User: An acidic glutamate sits right beside two greasy valines on a strand of the target, a ricin B lectin domain-containing protein from Paxillus (possibly just one domain of it). How does this 63-residue minibinder meet that site?

Target: MSGPQPGVYTIVSNEHNIPIGAADYDPDVEERLVISLDPEGAQDWVVEDEGPGKYRLTVPSANFTYENENQNVVVRDQRRGLIWKVVKYGDEEYTIERDSDIRPNAGWTLTSSTPNSPVKLQIIGDFPTRNQLWRFIPYPGVSK

Starting binder: RRDRRRLARRARRYARYLAWLARQWRRNGDDFGPSEKEFYRELFRFFSRRFLRALRRFRRARR

Computed backbone of the complex, before any changes:
């Protein structure tokens, strides 16, 4: 139905109950993986509306999100990033999917609870698994 | 005390966020529509308030 209101959020894996964000900056690397973080190191996500059910997702200190050639979710300092579909599956539970009409589609997936585990795009079957569902936890003051 | 270090890190984080916003405005601002411009202005206000709060708390924190 409707996605999250534009604003600032923490994004948390539903299955692992851990936040995600960009790996530490390395000036020798063009892209940084989006990874699982320690709870104390949670990062802010800017969620920007790009039309019905479509969003840009950004870590402001790191940049716009993309999918790389290995199906990892990454951040890069170039152009305004990809548009993602954010689809509601329950109270405060969403998939984050490619903006694609091709079926089956793929979504952001965290398969490990180990810190610094990469978020990858994996096929979503008839229903997303819990490791493909995300909670968007809003910060007060940006969204009404 | 460790509170001072935590507050310093928080202030630096928000400073980086503000710098990032300024760069996006510079690079992409000509492509922003009115509602997107207003969203970025609200982000700037939000991160500025948090930066200033963290900085004030850092200055008050015990060494």
């Amino acid at each position: 139905m409707s996605g999250p209101q534009p604003g600032v959020y923490t994004i948390v894996s539903n299955e692992h109950n851990i936040p995600i964000g960009a790996a530490d900056y390395d000036p020798d690397v063009e892209e940084r993986l989006v990874i699982s973080l320690d709870p104390e190191g949670a990062q802010d996500w800017v969620v920007e509306d790009e039309g019905p059910g479509k969003y840009r997702l950004t870590v402001p200190s790191a940049n716009f999100t993309y999918e790389n050639e290995n199906q990892n979710v990454v951040v890069r300092d170039q152009r305004r990033g990809l548009i993602w579909k954010v689809v509601k599956y329950g109270d405060e539970e969403y998939t984050i999917e490619r903006d694609s009409d091709i079926r089956p589609n793929a979504g952001w997936t965290l398969t490990s609870s180990t810190p610094n585990s990469p978020v990858k795009l994996q096929i979503i079957g008839d229903f997303p698994t819990r490791n493909q569902l995300w909670r968007f936890i809003p910060y007060p003051g940006v969204s009404k | 005390r460790r509170d001072r270090r935590r507050l310093a890190r928080r202030a630096r984080r928000y400073a980086r966020y503000l710098a990032w916003l300024a760069r996006q405005w510079r690079r992409n601002g000509d492509d922003f529509g009115p509602s997107e411009k207003e969203f970025y202005r609200e982000l700037f206000r939000f991160f500025s308030r948090r930066f200033l709060r963290a900085l004030r708390r850092f200055r008050r924190a015990r060494r």

Advisor: That glutamate is the target's E48. The binder's second helix lies over it and V46, while its first helix runs past the target's P60, S61 and F64 toward D77 and R80. All structures and outcomes here come from prediction, and none is confirmed by experiment. Each trial edits the binder and is compared with the parent sequence, the best design so far.

User: What does F39Y+R50H do?

Advisor: F39 rests against target P6, G7, V46 and E48, while R50 grazes target Y139. The pair ranks far worse, and the binder has no reliable placement. The added hydroxyl may suit that largely nonpolar patch poorly, though the histidine could contribute.

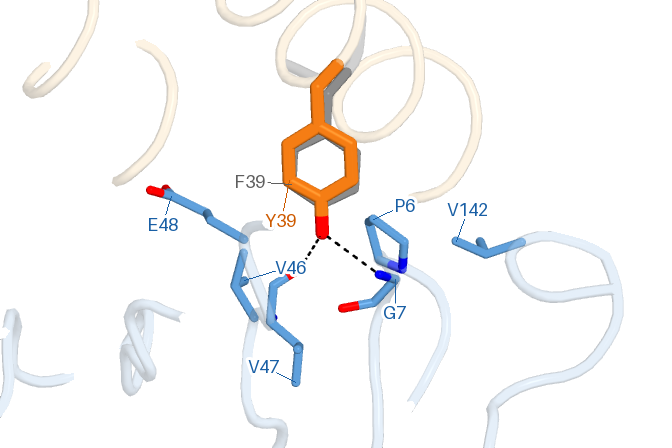
F39Y is shown near target P6, G7, V46 and E48, with the old side chain gray, the new one orange and target residues blue. In every panel, a dashed line is a polar contact in that particular model; a bond that most other predictions lack is treated as absent in the text.

User: Y40 hydrogen-bonds to target E48. What about Y40W?

Advisor: It is a predicted gain, and W40 enters the parent sequence. Tryptophan keeps the hydrogen bond, and binder R50 settles against target Y139. The indole offers a donor on a broader ring, but the contacts don't clearly explain the gain.

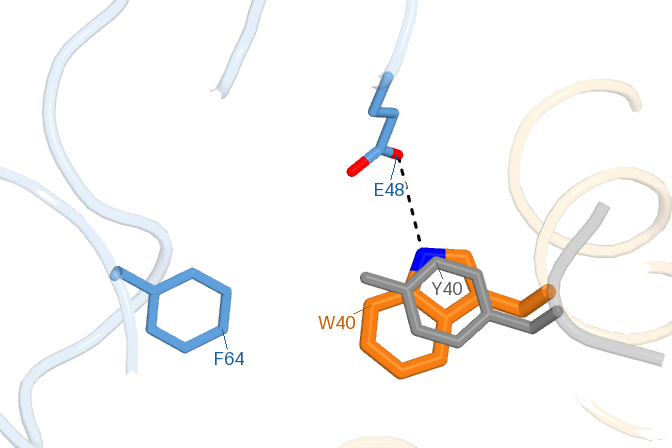
Y40W is shown with target E48 and F64.

User: And F39V+R50P+R57E?

Advisor: F39 covers the patch around target V46, R50 leans on target Y139, and R57 has no lasting contact. The predicted loss is large, with no trustworthy docking. Valine is much smaller than phenylalanine and proline disrupts helices, so either could be responsible.

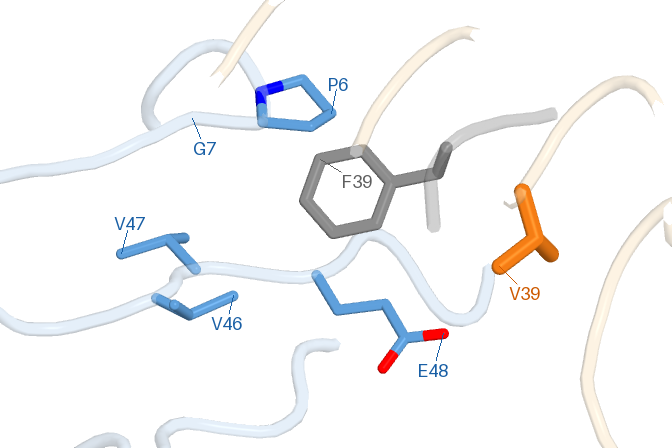
F39V, laid onto the earlier design's pose, is shown with target P6, G7, V46 and E48.

User: How does R6Y+Y17A+N28Y fare?

Advisor: R6 makes no stable contact, Y17 hydrogen-bonds to target D44 and lies against P60 and S61, and N28 touches target R80. The variant ranks better, and all three edits carry forward. Y6 brushes target E40, A17 keeps P60, and Y28 adds a hydrogen bond to the backbone of target R79. Binder R13 now reaches target S61, and binder F47 reaches target D44 and V46. Shrinking position 17 may let the helices sit closer, but no edit is tested alone.

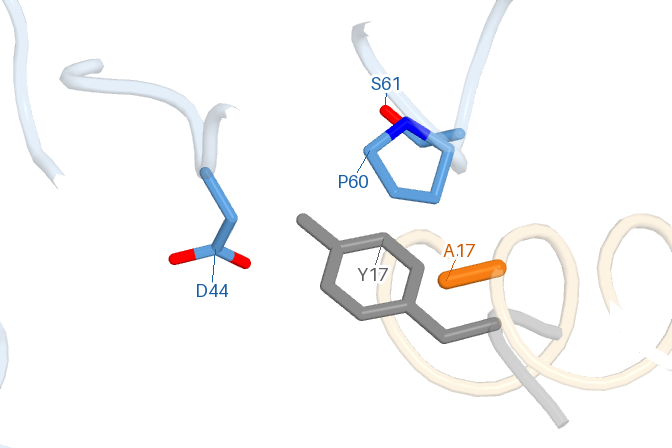
Y17A is shown with target D44, P60 and S61.

User: What happens with A17R+F39M?

Advisor: A17 sits against target P60, and F39 on the patch from target P6 to E48. Together the edits are predicted to be very harmful, leaving the complex without a dependable arrangement. Arginine may crowd P60, and flexible methionine may replace a flat ring poorly.

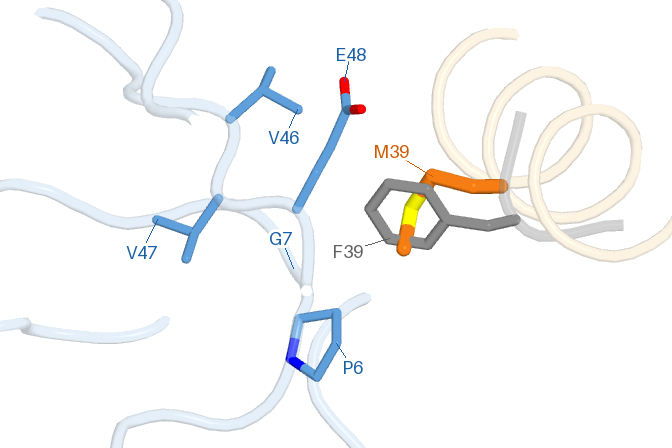
F39M is shown with target P6, G7, V46 and E48.

User: What about R2M+R27S+E36Q?

Advisor: R2 has no regular partner, and R27 forms a salt bridge with target D77. E36 forms one with target R80 but lies near the like charges of target E48 and E50. This ranks worse. None of the new side chains holds a contact, and binder F39 loses target E48. Giving up both salt bridges plausibly outweighs any relief from repulsion.

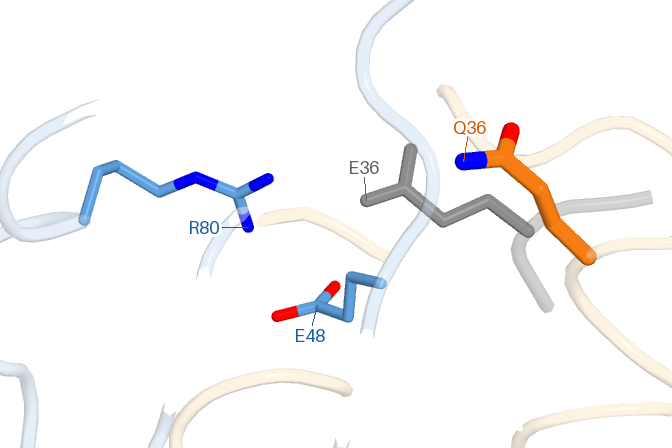
E36Q is shown with target E48 and R80.

User: Y28 meets target R80 and the R79 backbone, while R2 is free. What does R2E+Y28E do?

Advisor: It brings a large predicted loss, and the binder's position becomes uncertain. A glutamate near arginines looks attractive, but this spot may need a ring's broad surface. Both edits also make the binder less positive, which could matter near the target's acidic residues.

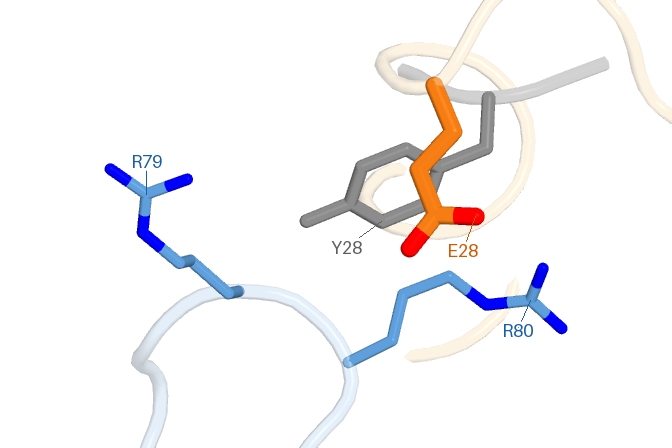
Y28E, laid onto the earlier design's pose, is shown with target R79 and R80.

User: And F39L alone?

Advisor: F39 spans target P6, G7, V46 and E48. With leucine there, the design ranks far worse. L39 only skims E48, binder W40 loses its hydrogen bond to that residue, and binder W20 loses target N63. Hydrophobicity alone seems insufficient: the flat ring probably fits over the glycine and seats its neighbours.

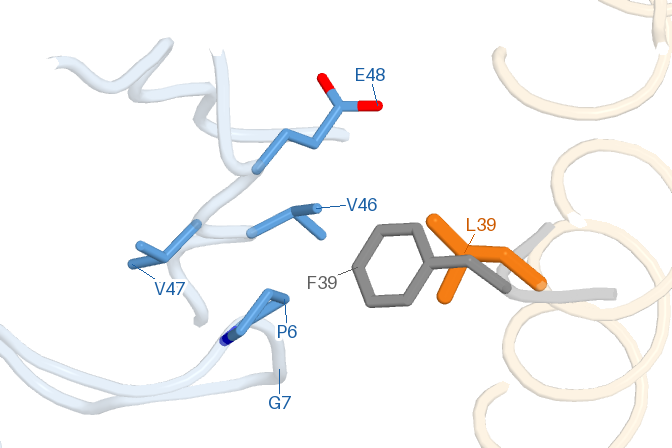
F39L is shown with target P6, G7, V46 and E48.

User: W40 hydrogen-bonds to target E48. What does going back with W40Y do?

Advisor: The ranking is about unchanged, and W40 stays. Tyrosine makes the same hydrogen bond and also lies against E48. Either ring seems to serve in this background, so tryptophan's earlier advantage may depend on context.

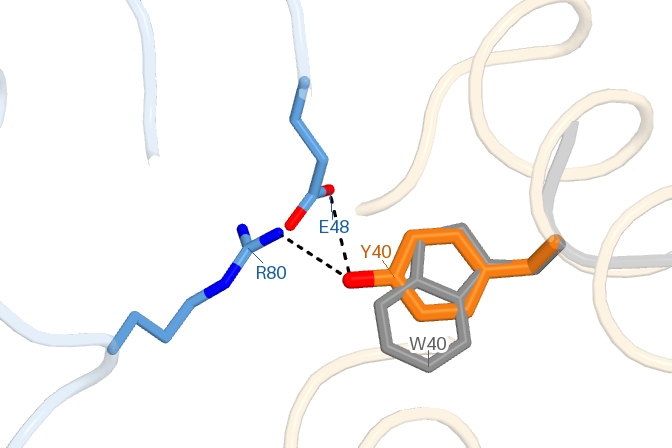
W40Y is shown with target E48 and R80.

User: What about Y28F?

Advisor: Y28 touches target R80 and hydrogen-bonds to the R79 backbone. Removing its hydroxyl is predicted to be harmless, though no gain, so Y28 remains. F28 lies against target F64, R79 and R80, suggesting that ring packing can make up for the hydrogen bond.

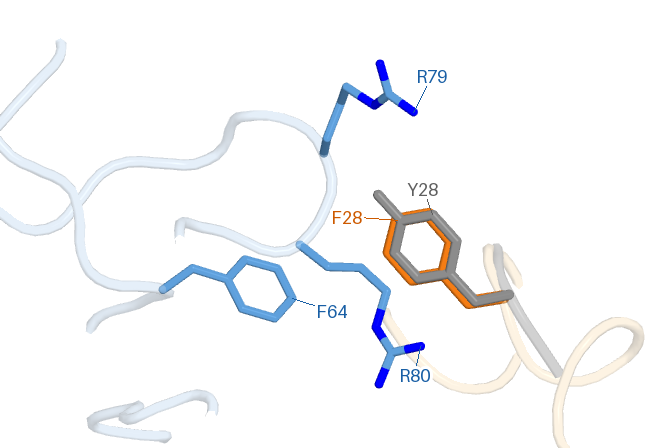
Y28F is shown with target F64, R79 and R80.

User: How about A17S+E42R+L43V?

Advisor: A17 touches target P60, E42 has no settled contact, and L43 rests on target V46. The set is predicted to be helpful and joins the parent sequence. S17 keeps P60 and hydrogen-bonds to the backbone of target S61. R42 hydrogen-bonds to the backbone of target V142 and lies along K144. V43 keeps target V46, which binder W40 now reaches too. The new backbone bonds may help, but the credit can't be divided.

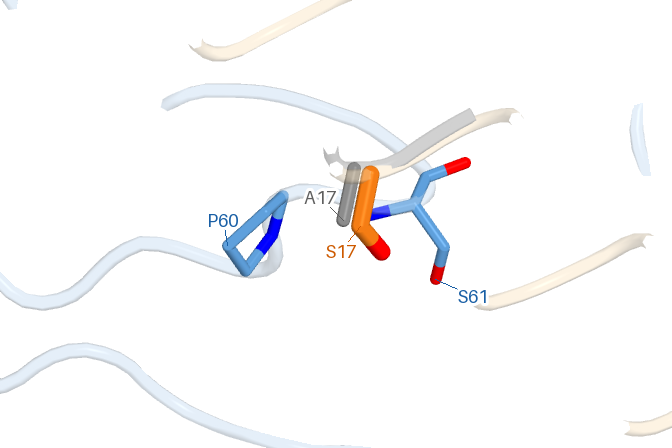
A17S is shown with target P60 and S61.

User: What does R10K+R27A+F46M do?

Advisor: R10 grazes target A42, R27 pairs with target D77, and F46 lies against target V8, Y139 and V142. A large predicted loss follows. K10 and A27 hold no contacts, M46 loses V142, and binder R13 loses a hydrogen bond to the backbone of target A42. The missing salt bridge and the reduced nonpolar coverage are both plausible causes.

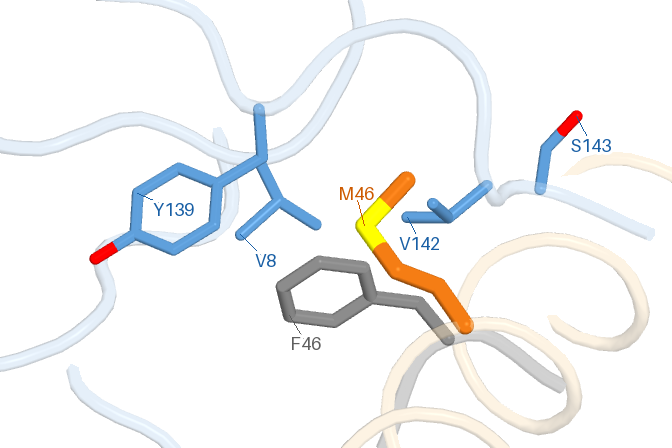
F46M is shown with target V8, Y139 and V142.

User: And Q24M+E36Q?

Advisor: Q24 touches target F64, and E36 pairs with target R80 while sitting near target E48 and E50. This ranks better, and both edits are kept. M24 only brushes F64, but Q36 hydrogen-bonds to E48, and binder Y28 and F32 gain contacts with target R79 and R80 respectively. Trading repulsion for a hydrogen bond is a likely reason, although M24 may contribute. The earlier loss with E36Q may therefore reflect its companion, R27S.

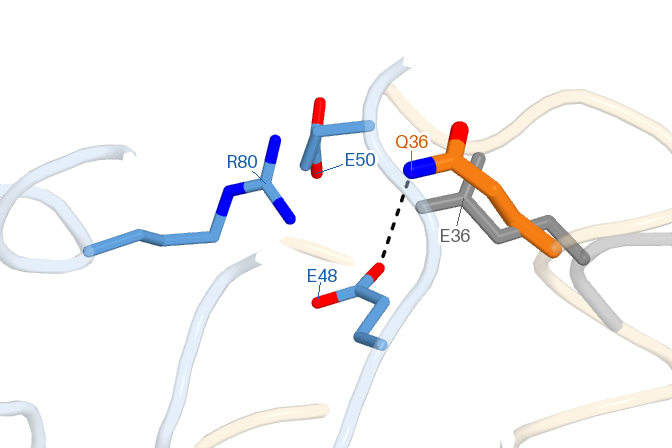
E36Q is shown with target E48, E50 and R80.

User: W40 now touches target V46 as well as bonding to E48, and R49 has no steady partner. What about W40Y+R49H?

Advisor: The pair is predicted to be harmful. Y40 keeps E48 but not V46, and H49 stays unengaged. Binder R16 and V43 gain target S61 and V8 respectively, while binder Y28 loses target F64 and R79. The smaller ring may shift how the binder sits, though H49 isn't ruled out.

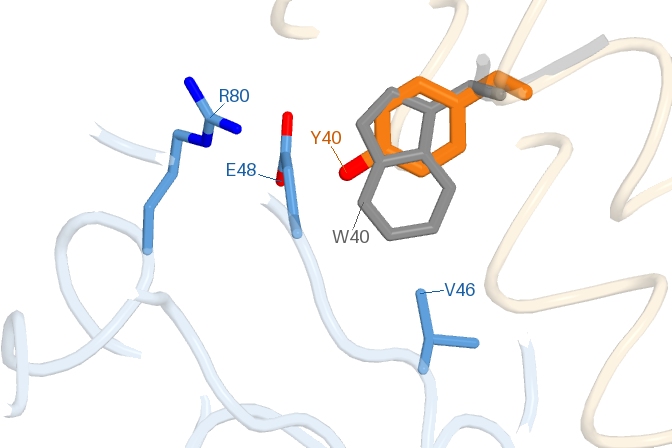
W40Y is shown with target V46, E48 and R80.

User: What about W40Y+R50K?

Advisor: W40 covers target V46 and E48, and R50 leans on target Y139. The result ranks worse. Y40 again misses V46, K50 leaves Y139, and binder Y28 and F32 lose packing around target F64, R79 and R80. The recurring pattern hints at W40Y, without isolating it.

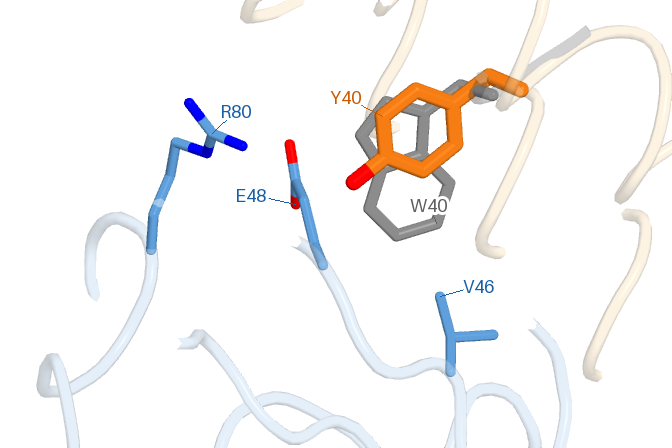
W40Y is shown with target V46, E48 and R80.

User: R13 rests on target S61. What does R13Q do?

Advisor: The prediction is essentially neutral, and R13 stays. Q13 lightly touches target A42, Q43 and S61, while binder R10 gains a hydrogen bond to the A42 backbone. This edge of the interface seems to tolerate either polar side chain.

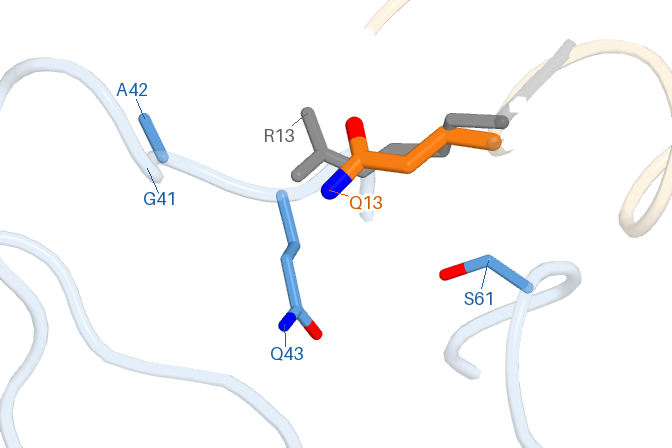
R13Q is shown with target A42, Q43 and S61.

User: And R50K alone?

Advisor: R50 lies against target Y139. With lysine the design ranks about the same, so R50 is retained. K50 only grazes the ring, suggesting that this contact matters little and that the loss with W40Y+R50K comes from the tyrosine or the combination.

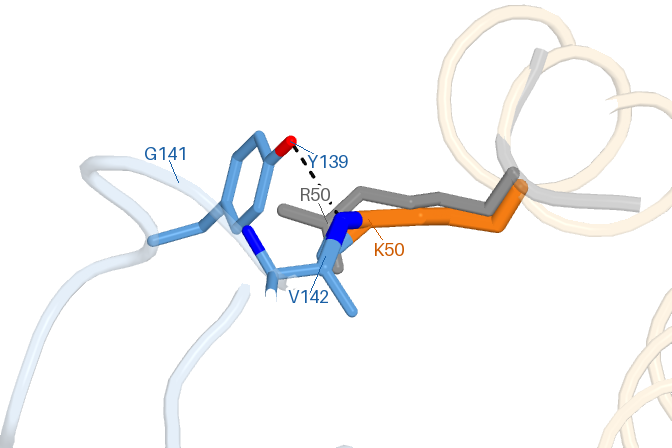
R50K is shown with target Y139, G141 and V142.

User: How does W40Y+F46I fare?

Advisor: W40 touches target V46 and E48, and binder F46 spans target V8, Y139 and V142. The variant ranks far worse. Y40 keeps only E48 and I46 only V8. Binder V43 and F47 gain nonpolar contacts, but binder W20 loses target N63. The loss exceeds those of the other W40Y pairs, suggesting that isoleucine is too short to bridge this patch.

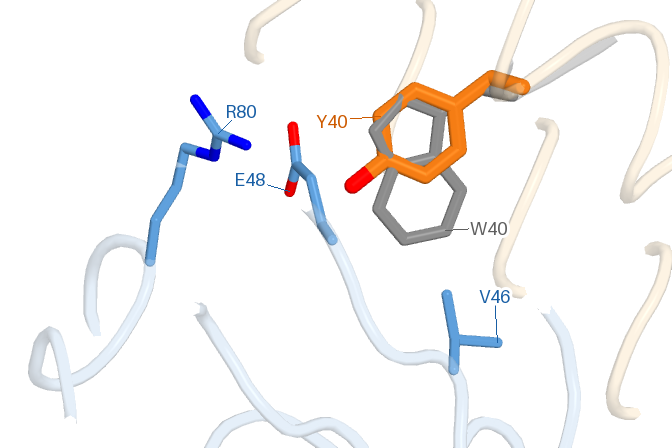
W40Y is shown with target V46, E48 and R80.

User: What about R16A+W40Y+R50K?

Advisor: R16 skims target P60 and S61, W40 covers target V46 and E48, and R50 meets target Y139. This is a predicted loss. A16 touches S61 and Y40 keeps E48, but K50 is unengaged, binder F32 loses target R80, and both Y40 and binder V43 lose target V46. Poorer coverage of that valine may again be involved.

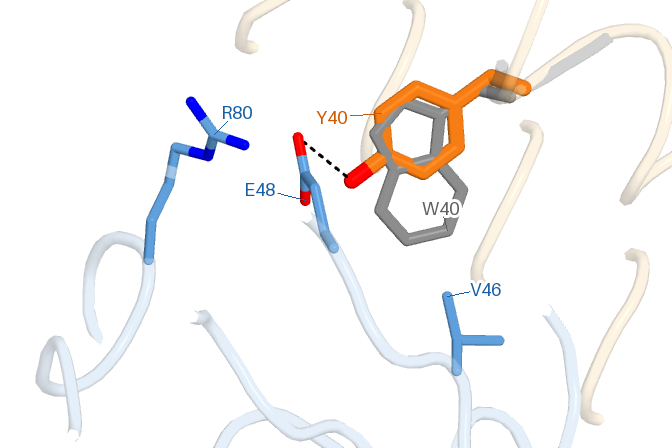
W40Y is shown with target V46, E48 and R80.

User: Which design is best overall?

Advisor: It is the parent sequence reached with Q24M+E36Q, carrying R6Y+Y17S+Q24M+N28Y+E36Q+Y40W+E42R+L43V relative to the start. It ranks far better than the starting binder, and its interface is predicted with confidence.

Final binder: RRDRRYLARRARRYARSLAWLARMWRRYGDDFGPSQKEFWRRVFRFFSRRFLRALRRFRRARR

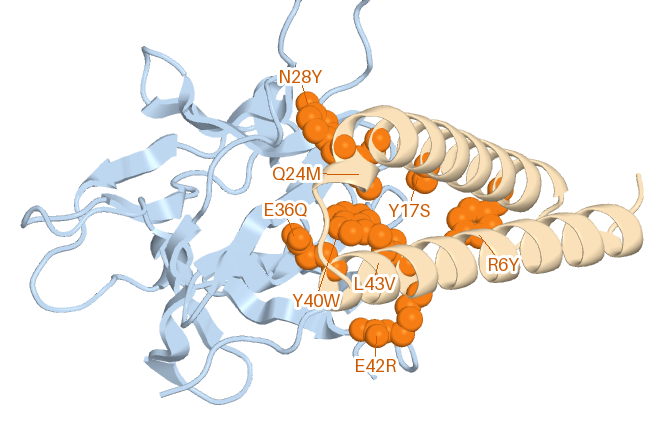
The final complex is shown with the target pale blue, the binder pale orange and the side chains that differ from the start as orange spheres.

User: So what does this target want from a binder?

Advisor: The predictions favor aromatic rings over its nonpolar patches. Binder F39, on target P6, G7, V46 and E48, has the clearest support: every variant replacing it ranks far worse, including leucine alone. Binder F46 appears to suit target V8, Y139 and V142, though it is only changed alongside other edits. Tryptophan is favored at binder position 40 where it can reach both target V46 and E48, and either tyrosine or phenylalanine serves at 28, against target R80. Binder W20 and F47 also pack broadly, but remain untested.

Around that core, the better-ranked designs place a neutral hydrogen bonder at binder position 36 beside target E48, a small residue at 17 against target P60, and arginines at 27 and 42 for target D77 and the V142 backbone. All of these rest on combined edits. Binder positions 13 and 50 tolerate glutamine and lysine respectively.

The predictions argue against replacing the core rings with aliphatic side chains and, less firmly, against dropping the salt bridge to target D77, putting glutamate at binder position 28, or leaving an acidic side chain beside target E48 and E50.